Interviewer: The target is a DUF1540 domain-containing protein from Lachnospiraceae: MATLSCDAKNCMHNDAPYCCISHICVGGTKAMTEAETCCDNFKEKGSMAMNSACGQSRPNPMVDIECKACHCVYNENYHCRAEAVNICGPSASVCDETRCATFQAK

The starting binder is an antibody Fv, numbered sequentially along each chain: VH: EVKLVESGGGLVQPGGSLTLSCATSGFTFSDYGFYWVRQTPEKRLEWVAYISSNGEYKYYSDAVKGRFTISRDNAKNTLFLQMSRLKSEDTAVYYCARVQNDYLKYWGQGTSVTVSS VL: DVVMTQTPLSLPVSLGDQASISCRSSQSFVYEILADRVHWYLQKPGQSPKLLIYKVSNRASGVPDRFSGSGSGTDFTLKISRVEAEDLGVYFCSQDHPDGPVTFGGGTKLEIK

Predicted complex (target, then binder):
């Protein structure tokens, strides 16, 4: 569990600065920079006919983070051990326009 | 706008050498790793070489290992493939492709290499 | 290297038909989080390959909703619900195993009967 801050305002799960879902996955198995990472759970607002968690409960700053970026210093067996994680993507319309700004190469 | 432009292809005799270049613009070059991927005359896609964003990890396919060298110049935003001891099996269109989240979203238009006597 | 076996190699269709392309990988992933590493590309005549579907089922930007991807384990499928003339070309699946290189299927040429 980590404190998650996310500025991807166009994500259906975003309730800035919080994420409305309790589990995310960070992508980028070969990433050596934060630019090569992404939030796999990003979905553009209006791209799907489904409800998000944002409409059902208070946002939770504590999120379970799985991470494919095995070169990150915080990655332990595909889990993030950072105490706080920042996801950036203020102009994102697809997941690969987001990134984990907490990423730090080993 | 992300752009990748390959150059340096041509006709070469077996045993010869060529260096391919991939000029890039529209993004921070040093943030990304790259593949060279080739397409054979039979239209098969084959990876050739990979280089990480900082240049510390380089991988080569078995078909080219020991003959090809991938490199990058982050100051010039340019990727290179030095090819030596060329064989007829190396005849292909060579693409550079930017790695993003483990898939190849951006590809150049390709440069043609023909190895024949 | 992971082998991607793509079938059929040639798929003749009439415009408006449904088309289905299969891709099988020689390996599955040990970790479930890595199971989404199959992608699809379309190469139209005279062009470079272009990303069509990423992470099994996600359409790339600008890809019409008549394209859909599915699959799990070692078996993956691309479907086109109603083929249009702009859909003609060669389709490639690919995979990217974390401990290895990208590899591609042999291609499927979608062409008019």
């Amino acid at each position: 569990m980590a404190t998650l801050s996310c500025d991807a305002k166009n994500c259906m799960h975003n309730d800035a600065p919080y994420c409305c879902i309790s589990h995310i996955c960070v992508g980028g198995t070969k990433a050596m920079t934060e630019a090569e990472t992404c939030c796999d759970n990003f979905k553009e607002k209006g791209s799907m006919a489904m409800n998000s968690a944002c409409g059902q409960s208070r946002p939770n700053p504590m999120v379970d983070i799985e991470c494919k970026a095995c070169h990150c210093v915080y990655n332990e067996n595909y889990h993030c051990r950072a105490e706080a994680v920042n996801i950036c993507g203020p102009s994102a319309s697809v997941c690969d326009e987001t990134r984990c700004a907490t990423f730090q190469a080993k | 706008e992300v752009k990748l432009v390959e150059s340096g292809g041509g006709l070469v005799q077996p045993g010869g050498s060529l260096t391919l270049s991939c000029a890039t613009s529209g993004f921070t070059f040093s943030d990304y790793g790259f593949y060279w991927v080739r397409q054979t005359p039979e239209k098969r896609l084959e990876w050739v070489a990979y280089i990480s964003s900082n240049g510390e990890y380089k991988y080569y396919s078995d078909a080219v290992k020991g003959r090809f060298t991938i490199s990058r110049d982050n100051a010039k935003n340019t990727l290179f493939l030095q090819m030596s001891r060329l064989k007829s099996e190396d005849t292909a269109v060579y693409y550079c492709a930017r790695v993003q989240n483990d898939y190849l979203k951006y590809w150049g238009q390709g440069t043609s290499v023909t190895v024949s006597s | 290297d992971v082998v991607m076996t793509q079938t059929p190699l040639s798929l003749p269709v009439s415009l408006g038909d449904q088309a289905s392309i299969s891709c099988r990988s020689s390996q599955s992933f040990v970790y479930e989080i890595l199971a989404d590493r199959v992608h699809w590309y379309l190469q139209k005549p005279g062009q470079s390959p272009k990303l069509l579907i990423y992470k099994v089922s996600n359409r790339a930007s600008g890809v019409p909703d008549r394209f859909s991807g599915s699959g799990s384990g070692t078996d993956f499928t691309l479907k086109i619900s109603r083929v249009e003339a702009e859909d003609l070309g060669v389709y490639f699946c690919s995979q990217d195993h974390p401990d290895g290189p990208v590899t591609f299927g042999g291609g499927t040429k979608l062409e008019i009967k």

Where do they meet?

Designer: The heavy-chain loops cover much of the target stretch from Gly28 to Cys38, along with target Asp96. Light-chain CDR-L1 lies against target Cys25, Glu66, Lys68 and Tyr78, while CDR-L3 reaches target Thr29 and Lys30. Every structure and effect on binding here comes from a computer model's judgment of the interface, with nothing measured.

Interviewer: What does light-chain I33Y do in CDR-L1?

Designer: Predicted binding is far weaker. The isoleucine nestles among target Cys25, Glu66, Lys68 and Tyr78, and with tyrosine the complex cannot be modelled reliably. The large ring may not fit there, and the starting design stays.

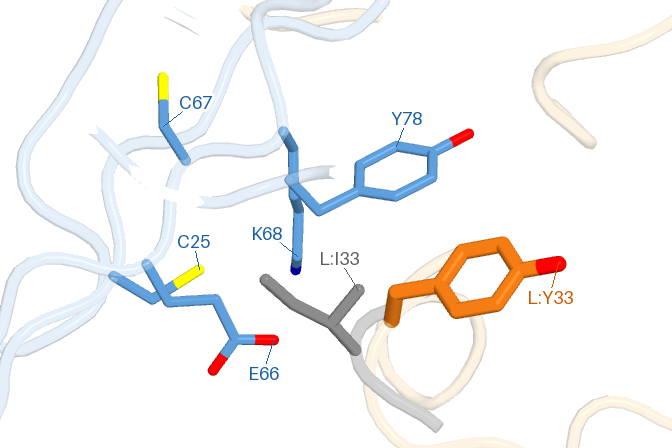
Light-chain I33Y is shown near target Cys25, Glu66, Lys68 and Tyr78, with the old side chain gray, the new one orange and target residues blue. In every panel, a dashed line is a polar contact in that particular model; the text counts only contacts that most of the models share.

Interviewer: How about heavy-chain N101S with light-chain V38F and H97F?

Designer: This candidate ranks better and becomes the best design so far. In CDR-H3, serine keeps contact with target Cys38 but gives up asparagine's hydrogen bond to its backbone. Light-chain position 38 has no lasting target contact either way, and light-chain Phe97 retains the backbone hydrogen bond to target Lys30. These contacts don't explain the gain, so all three substitutions carry forward without individual credit.

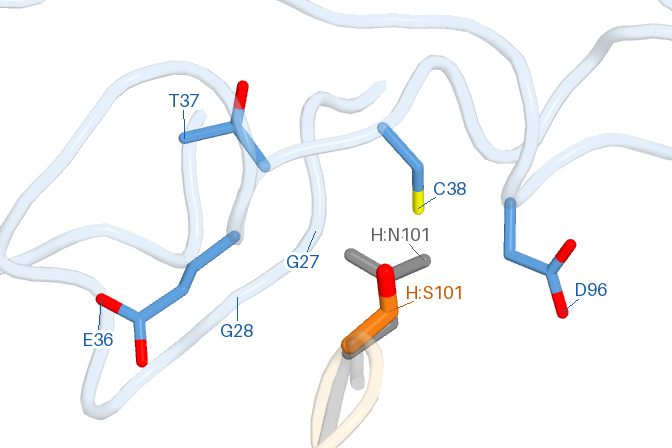
Heavy-chain N101S is shown with target Glu36, Thr37, Cys38 and Asp96.

Interviewer: And heavy-chain S53L, in CDR-H2?

Designer: It is a much poorer predicted binder. The serine only grazes target Met32, Thr33 and Glu36, and leucine leaves the binding arrangement uncertain. Light contact evidently need not mean spare room for a bigger side chain.

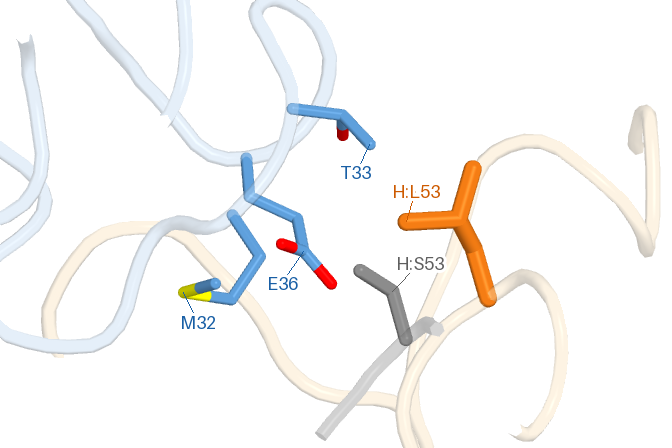
Heavy-chain S53L appears beside target Met32, Thr33 and Glu36.

Interviewer: What happens with light-chain Y31N?

Designer: It ranks far worse. This CDR-L1 tyrosine hydrogen-bonds to target Asn77 and rests against target Tyr78, and the variant yields no dependable complex. Asparagine may be too short to supply the contacts this design uses.

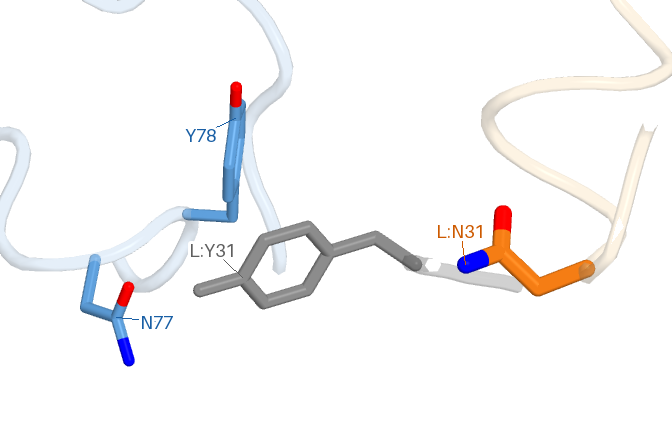
Light-chain Y31N is laid onto the earlier design's pose, beside target Asn77 and Tyr78.

Interviewer: What about heavy-chain V99E, in CDR-H3?

Designer: Predicted binding is stronger, making this the best design so far. Valine has no persistent target contact, and glutamate sits near target Glu36, where like charges should repel. However, heavy-chain Ser53 gains a hydrogen bond to that Glu36 and heavy-chain Ser101 gains one to its backbone, while light-chain Gly100 loses its backbone bond to target Lys30. The benefit may be indirect, through the way neighboring loops settle.

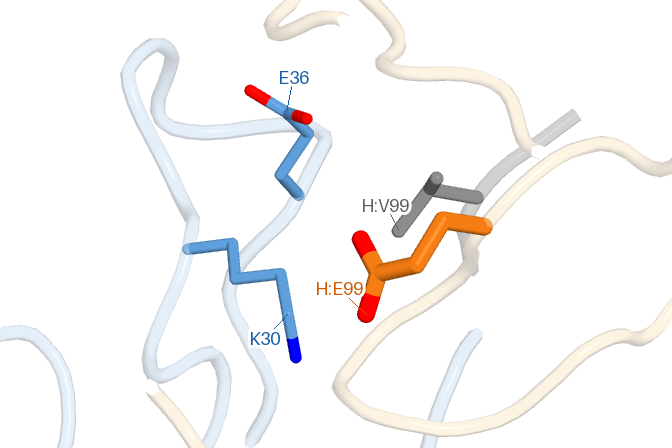
Heavy-chain V99E is drawn with target Lys30 and Glu36.

Interviewer: How does light-chain I33V fare?

Designer: It ranks about the same, so isoleucine stays. Valine, one carbon smaller, loses target Cys25 and Cys67 but still meets target Glu66, Lys68 and Tyr78. The cysteine contacts therefore seem dispensable.

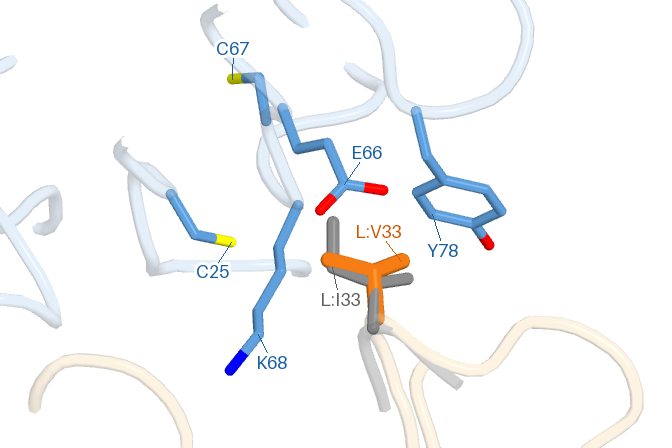
Light-chain I33V is shown with target Cys25, Glu66, Cys67, Lys68 and Tyr78.

Interviewer: And heavy-chain Y50N with light-chain Y54W and N58H?

Designer: The combination is computed to be very unfavorable. Heavy-chain Tyr50 lies against target Lys30, which asparagine hardly reaches. Light-chain His58 drops the hydrogen bond that asparagine makes to target Lys43. Light-chain Trp54, in the framework, makes fuller contact with target Cys95, and heavy-chain Glu99 gains a salt bridge to target Lys30. The losses may outweigh those gains, but no single substitution can be blamed.

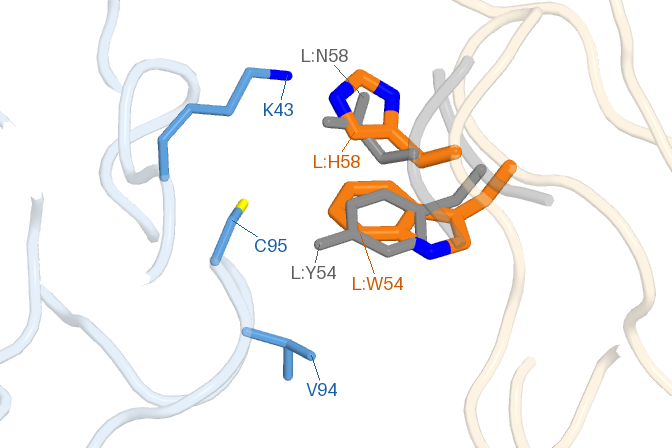
Light-chain Y54W and N58H appear with target Lys43, Val94 and Cys95.

Interviewer: What comes of heavy-chain D31N, Y57N and D102M together?

Designer: Predicted binding is far weaker, with no trustworthy placement on the target. In the best design so far, heavy-chain Asp31 contacts target Thr33 and Ala35, and heavy-chain Tyr57 leans on target Met32 and His71. Heavy-chain Asp102 hydrogen-bonds to the backbone of target Gly28 and Thr29, and to that threonine's side chain. Methionine cannot reproduce this polar network, which is one plausible cause.

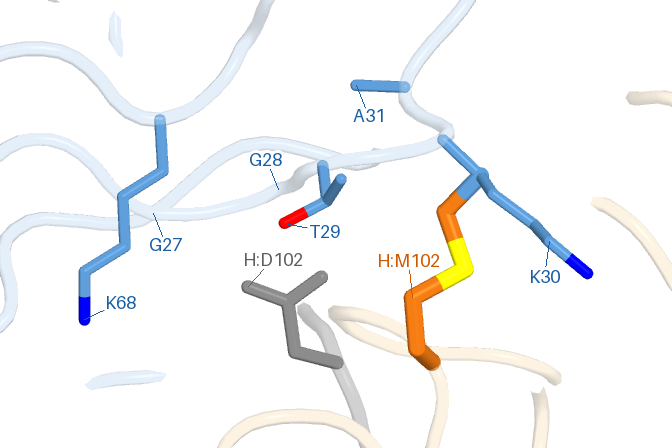
Heavy-chain D102M is drawn near target Gly28, Thr29, Lys30 and Lys68.

Interviewer: How about heavy-chain Y32Q and E99I with light-chain L34T?

Designer: That candidate ranks far worse, and its new contacts cannot be assigned reliably. Heavy-chain Tyr32 normally touches target Ala35, and light-chain Leu34 touches target Tyr78. Smaller polar replacements may weaken that packing, but the loss of heavy-chain Glu99 could matter too.

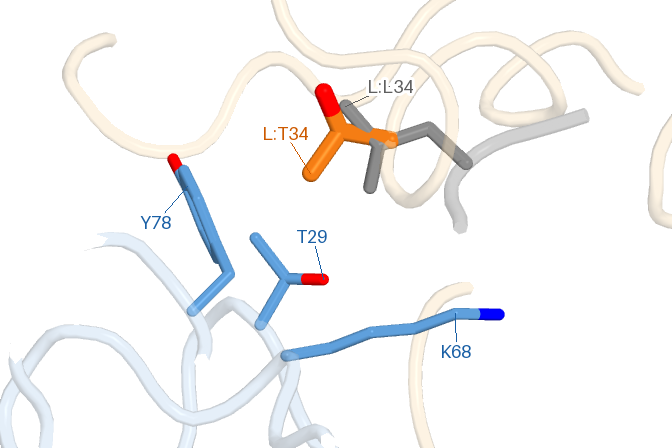
Light-chain L34T is shown with target Thr29, Lys68 and Tyr78.

Interviewer: What does heavy-chain D31E do alone?

Designer: Predicted binding is essentially unchanged, and aspartate stays. Both residues at this CDR-H1 position touch target Ala35 and bond to target Thr33 through their own backbone, an interaction that need not depend on side-chain length.

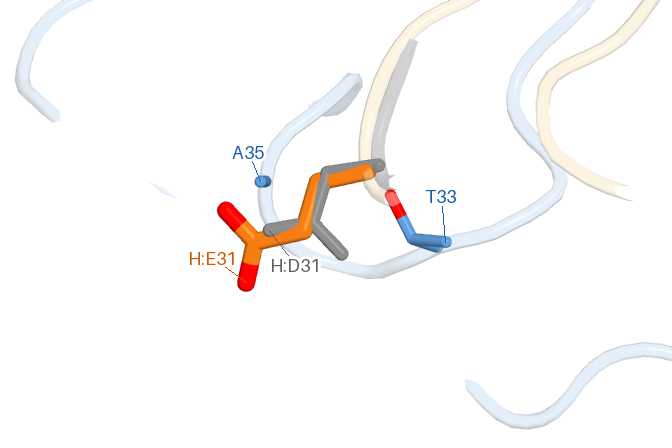
Heavy-chain D31E appears beside target Thr33 and Ala35.

Interviewer: And heavy-chain D31S, Y57S and D102Y?

Designer: This is a far poorer predicted binder, with no reliable bound structure. Serine at heavy-chain 57 removes the ring that meets target Met32 and His71, while tyrosine at heavy-chain 102 replaces a compact hydrogen-bond acceptor beside target Gly28 and Thr29. Either could hurt, but with heavy-chain 31 changing as well, the effects remain entangled.

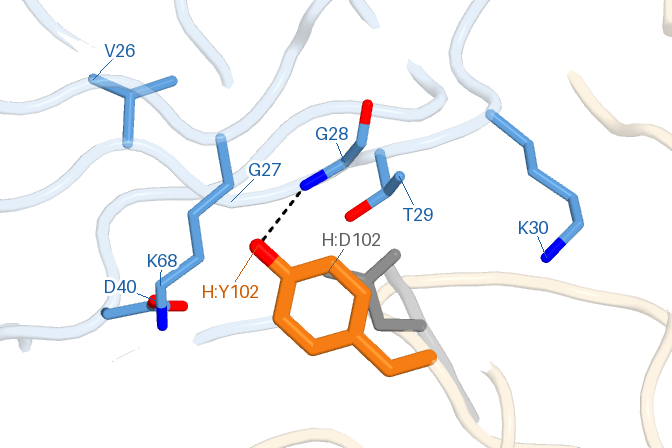
Heavy-chain D102Y is drawn with target Gly28, Thr29, Lys30, Asp40 and Lys68.

Interviewer: What happens with light-chain R37Q, in CDR-L1?

Designer: It is computed to be favorable and joins the best design so far. Arginine hydrogen-bonds to target Thr29 but holds a positive charge near target Lys30 and Lys68. Neutral glutamine gives up the threonine and hydrogen-bonds to that Lys68 instead. Heavy-chain Asp102 also gains a salt bridge to target Lys30, although heavy-chain Ser53 loses its bond to target Glu36. Relief of charge repulsion is a likely reason for the gain.

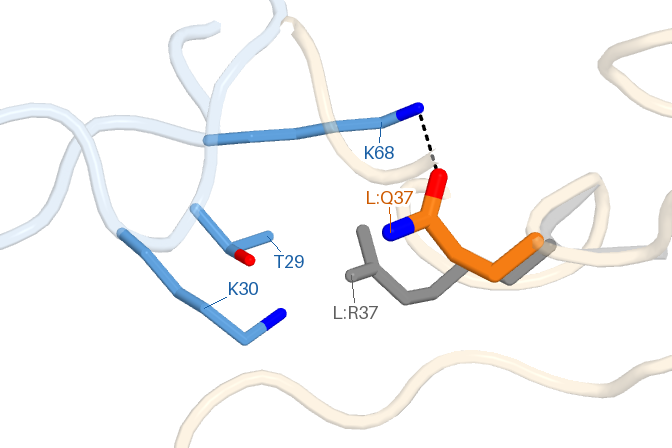
Light-chain R37Q is shown with target Thr29, Lys30 and Lys68.

Interviewer: What about heavy-chain F34M and G55S with light-chain I33V?

Designer: The candidate ranks about level and is not carried forward. Neither heavy-chain position keeps contact with the target, before or after. Valine again loses target Cys25 and Cys67, and the salt bridge from heavy-chain Asp102 to target Lys30 disappears at no evident net cost.

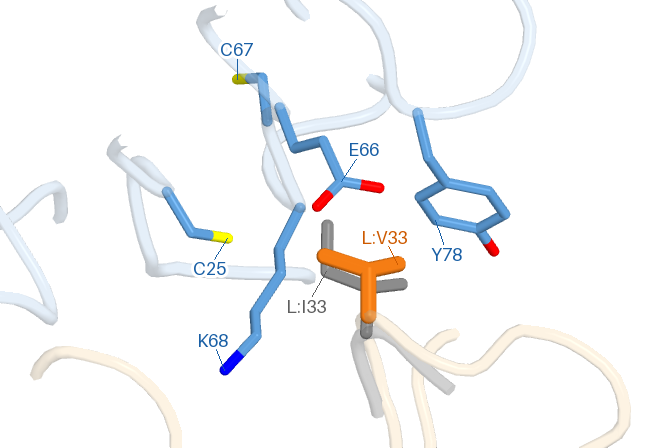
Light-chain I33V appears among target Cys25, Glu66, Cys67, Lys68 and Tyr78.

Interviewer: How does light-chain I33F fare?

Designer: Predicted binding is weaker. Phenylalanine keeps target Glu66, Lys68 and Tyr78 and adds a backbone hydrogen bond to that lysine, while light-chain Gly100 regains its bond to target Lys30. The cysteine contacts and the heavy-chain Asp102 salt bridge go, but the previous candidate loses those harmlessly. Taken with tyrosine's result, this suggests that aromatic bulk suits the position poorly.

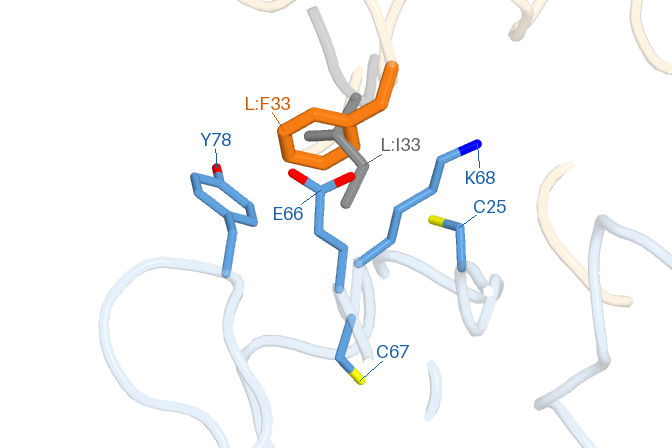
Light-chain I33F is drawn with target Cys25, Glu66, Cys67, Lys68 and Tyr78.

Interviewer: And light-chain I33V alone, now that light-chain Gln37 is present?

Designer: It is computed to be neutral, so isoleucine remains. Valine holds target Glu66, Lys68 and Tyr78 without the cysteines, and heavy-chain Tyr32 picks up contact with target Glu36. A compact, branched side chain appears sufficient.

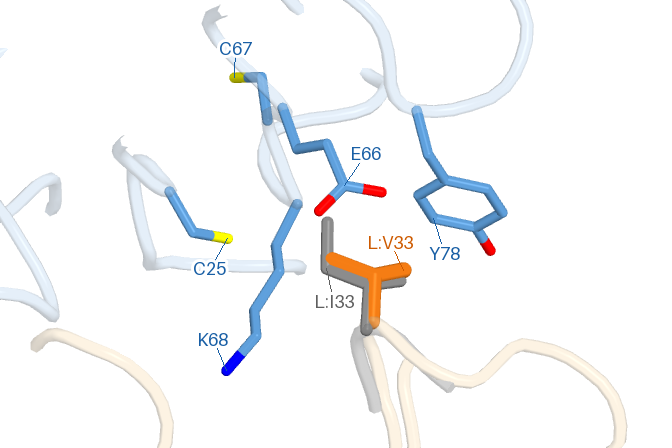
Light-chain I33V is shown beside target Cys25, Glu66, Cys67, Lys68 and Tyr78.

Interviewer: What comes of heavy-chain D31I and S101M with light-chain Y54W?

Designer: Together they rank far worse. Heavy-chain Met101 spreads across target Glu36, Thr37, Cys38 and Asp96, but lacks serine's hydrogen bond to the Glu36 backbone. Heavy-chain Ile31 loses the backbone bond to target Thr33, and light-chain Trp54 loses the bond tyrosine now makes to the backbone of target Cys95. Heavy-chain Tyr32 and Gln100 also let go of target Ala35 and Asp96, respectively. Added nonpolar contact seems a poor exchange for these interactions.

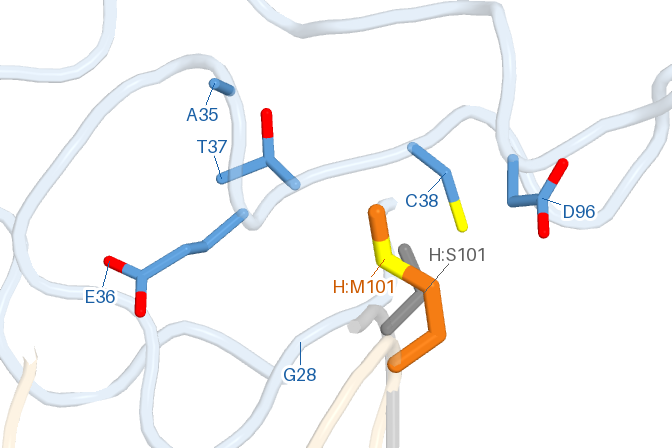
Heavy-chain S101M appears with target Glu36, Thr37, Cys38 and Asp96.

Interviewer: What does heavy-chain S53R do?

Designer: Predicted binding is much weaker. Arginine presses against target Thr33 and Glu36, which serine only brushes, but forms no salt bridge. Meanwhile, heavy-chain Asp31 loses its bond to target Thr33, and heavy-chain Tyr32 and Tyr57 lose target Ala35 and His71, respectively. As may happen with leucine, the larger residue probably displaces its neighbors.

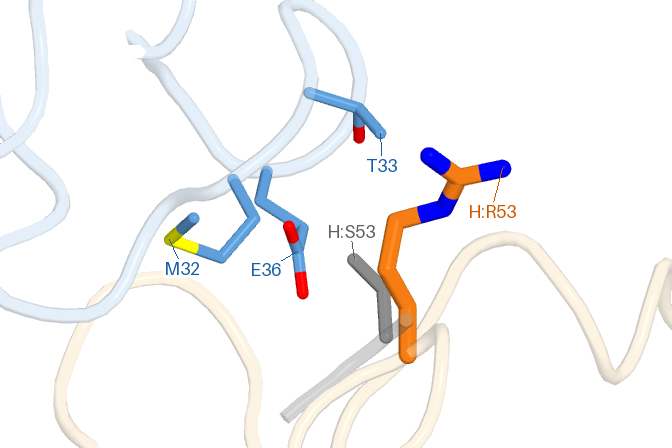
Heavy-chain S53R is drawn beside target Met32, Thr33 and Glu36.

Interviewer: How does light-chain Y31N fare on the best design so far?

Designer: It ranks about the same, and tyrosine stays. Asparagine only skims target Tyr78, and light-chain Ile33 loses target Cys67. In this design the tyrosine already lacks its hydrogen bond to target Asn77, which may explain why replacing it costs so much less than in the earlier one.

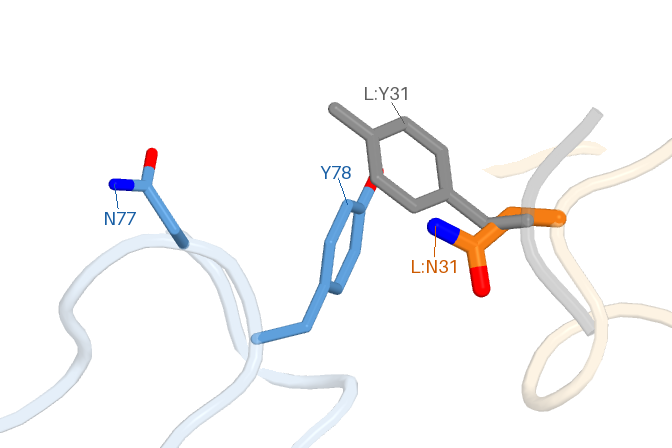
Light-chain Y31N is shown with target Asn77 and Tyr78.

Interviewer: Which design is best overall?

Designer: The one carrying heavy-chain V99E and N101S with light-chain R37Q, V38F and H97F. It is a far better predicted binder than the start, and its interface is modelled with confidence.

Its sequence is: VH: EVKLVESGGGLVQPGGSLTLSCATSGFTFSDYGFYWVRQTPEKRLEWVAYISSNGEYKYYSDAVKGRFTISRDNAKNTLFLQMSRLKSEDTAVYYCAREQSDYLKYWGQGTSVTVSS VL: DVVMTQTPLSLPVSLGDQASISCRSSQSFVYEILADQFHWYLQKPGQSPKLLIYKVSNRASGVPDRFSGSGSGTDFTLKISRVEAEDLGVYFCSQDFPDGPVTFGGGTKLEIK

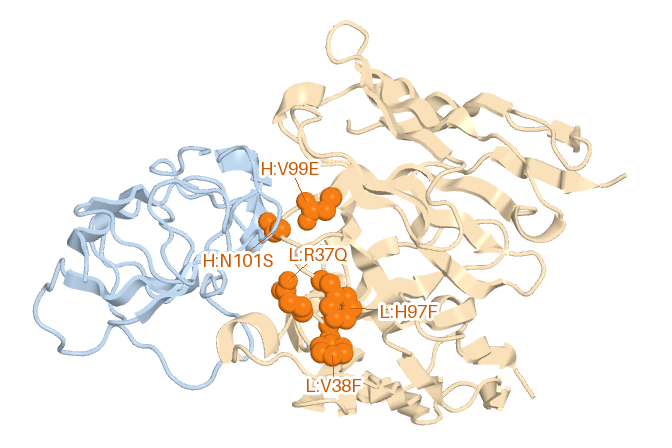
The whole final complex is shown with the target pale blue, the binder pale orange and side chains that differ from the start as orange spheres.

Interviewer: What does this target want from a binder?

Designer: The predictions favor a polar CDR-H3 that bonds to the target's backbone. Heavy-chain Asp102 holds target Gly28 and Thr29, heavy-chain Ser101 meets target Glu36 and Cys38, and heavy-chain Gln100, Tyr103 and Lys105 surround target Asp96. Glutamate is favored over valine at heavy-chain 99, apparently indirectly. Tyrosines at heavy-chain 32, 50 and 57 and light-chain 54 supply packing, though they are only ever replaced in combinations.

On the light-chain side, the predictions favor isoleucine or valine at 33, against target Glu66, Lys68 and Tyr78, and neutral, polar glutamine at 37, near the target's lysines. Light-chain Asp36, Asp96 and Lys55 pair with target Lys68, Lys30 and Asp40, respectively.

They disfavor aromatic rings at light-chain 33, arginine at light-chain 37, large residues at heavy-chain 53, and combinations that trade hydrogen bonds for bulk. Tyrosine is the safer choice at light-chain 31, where tolerance of asparagine depends on the rest of the design.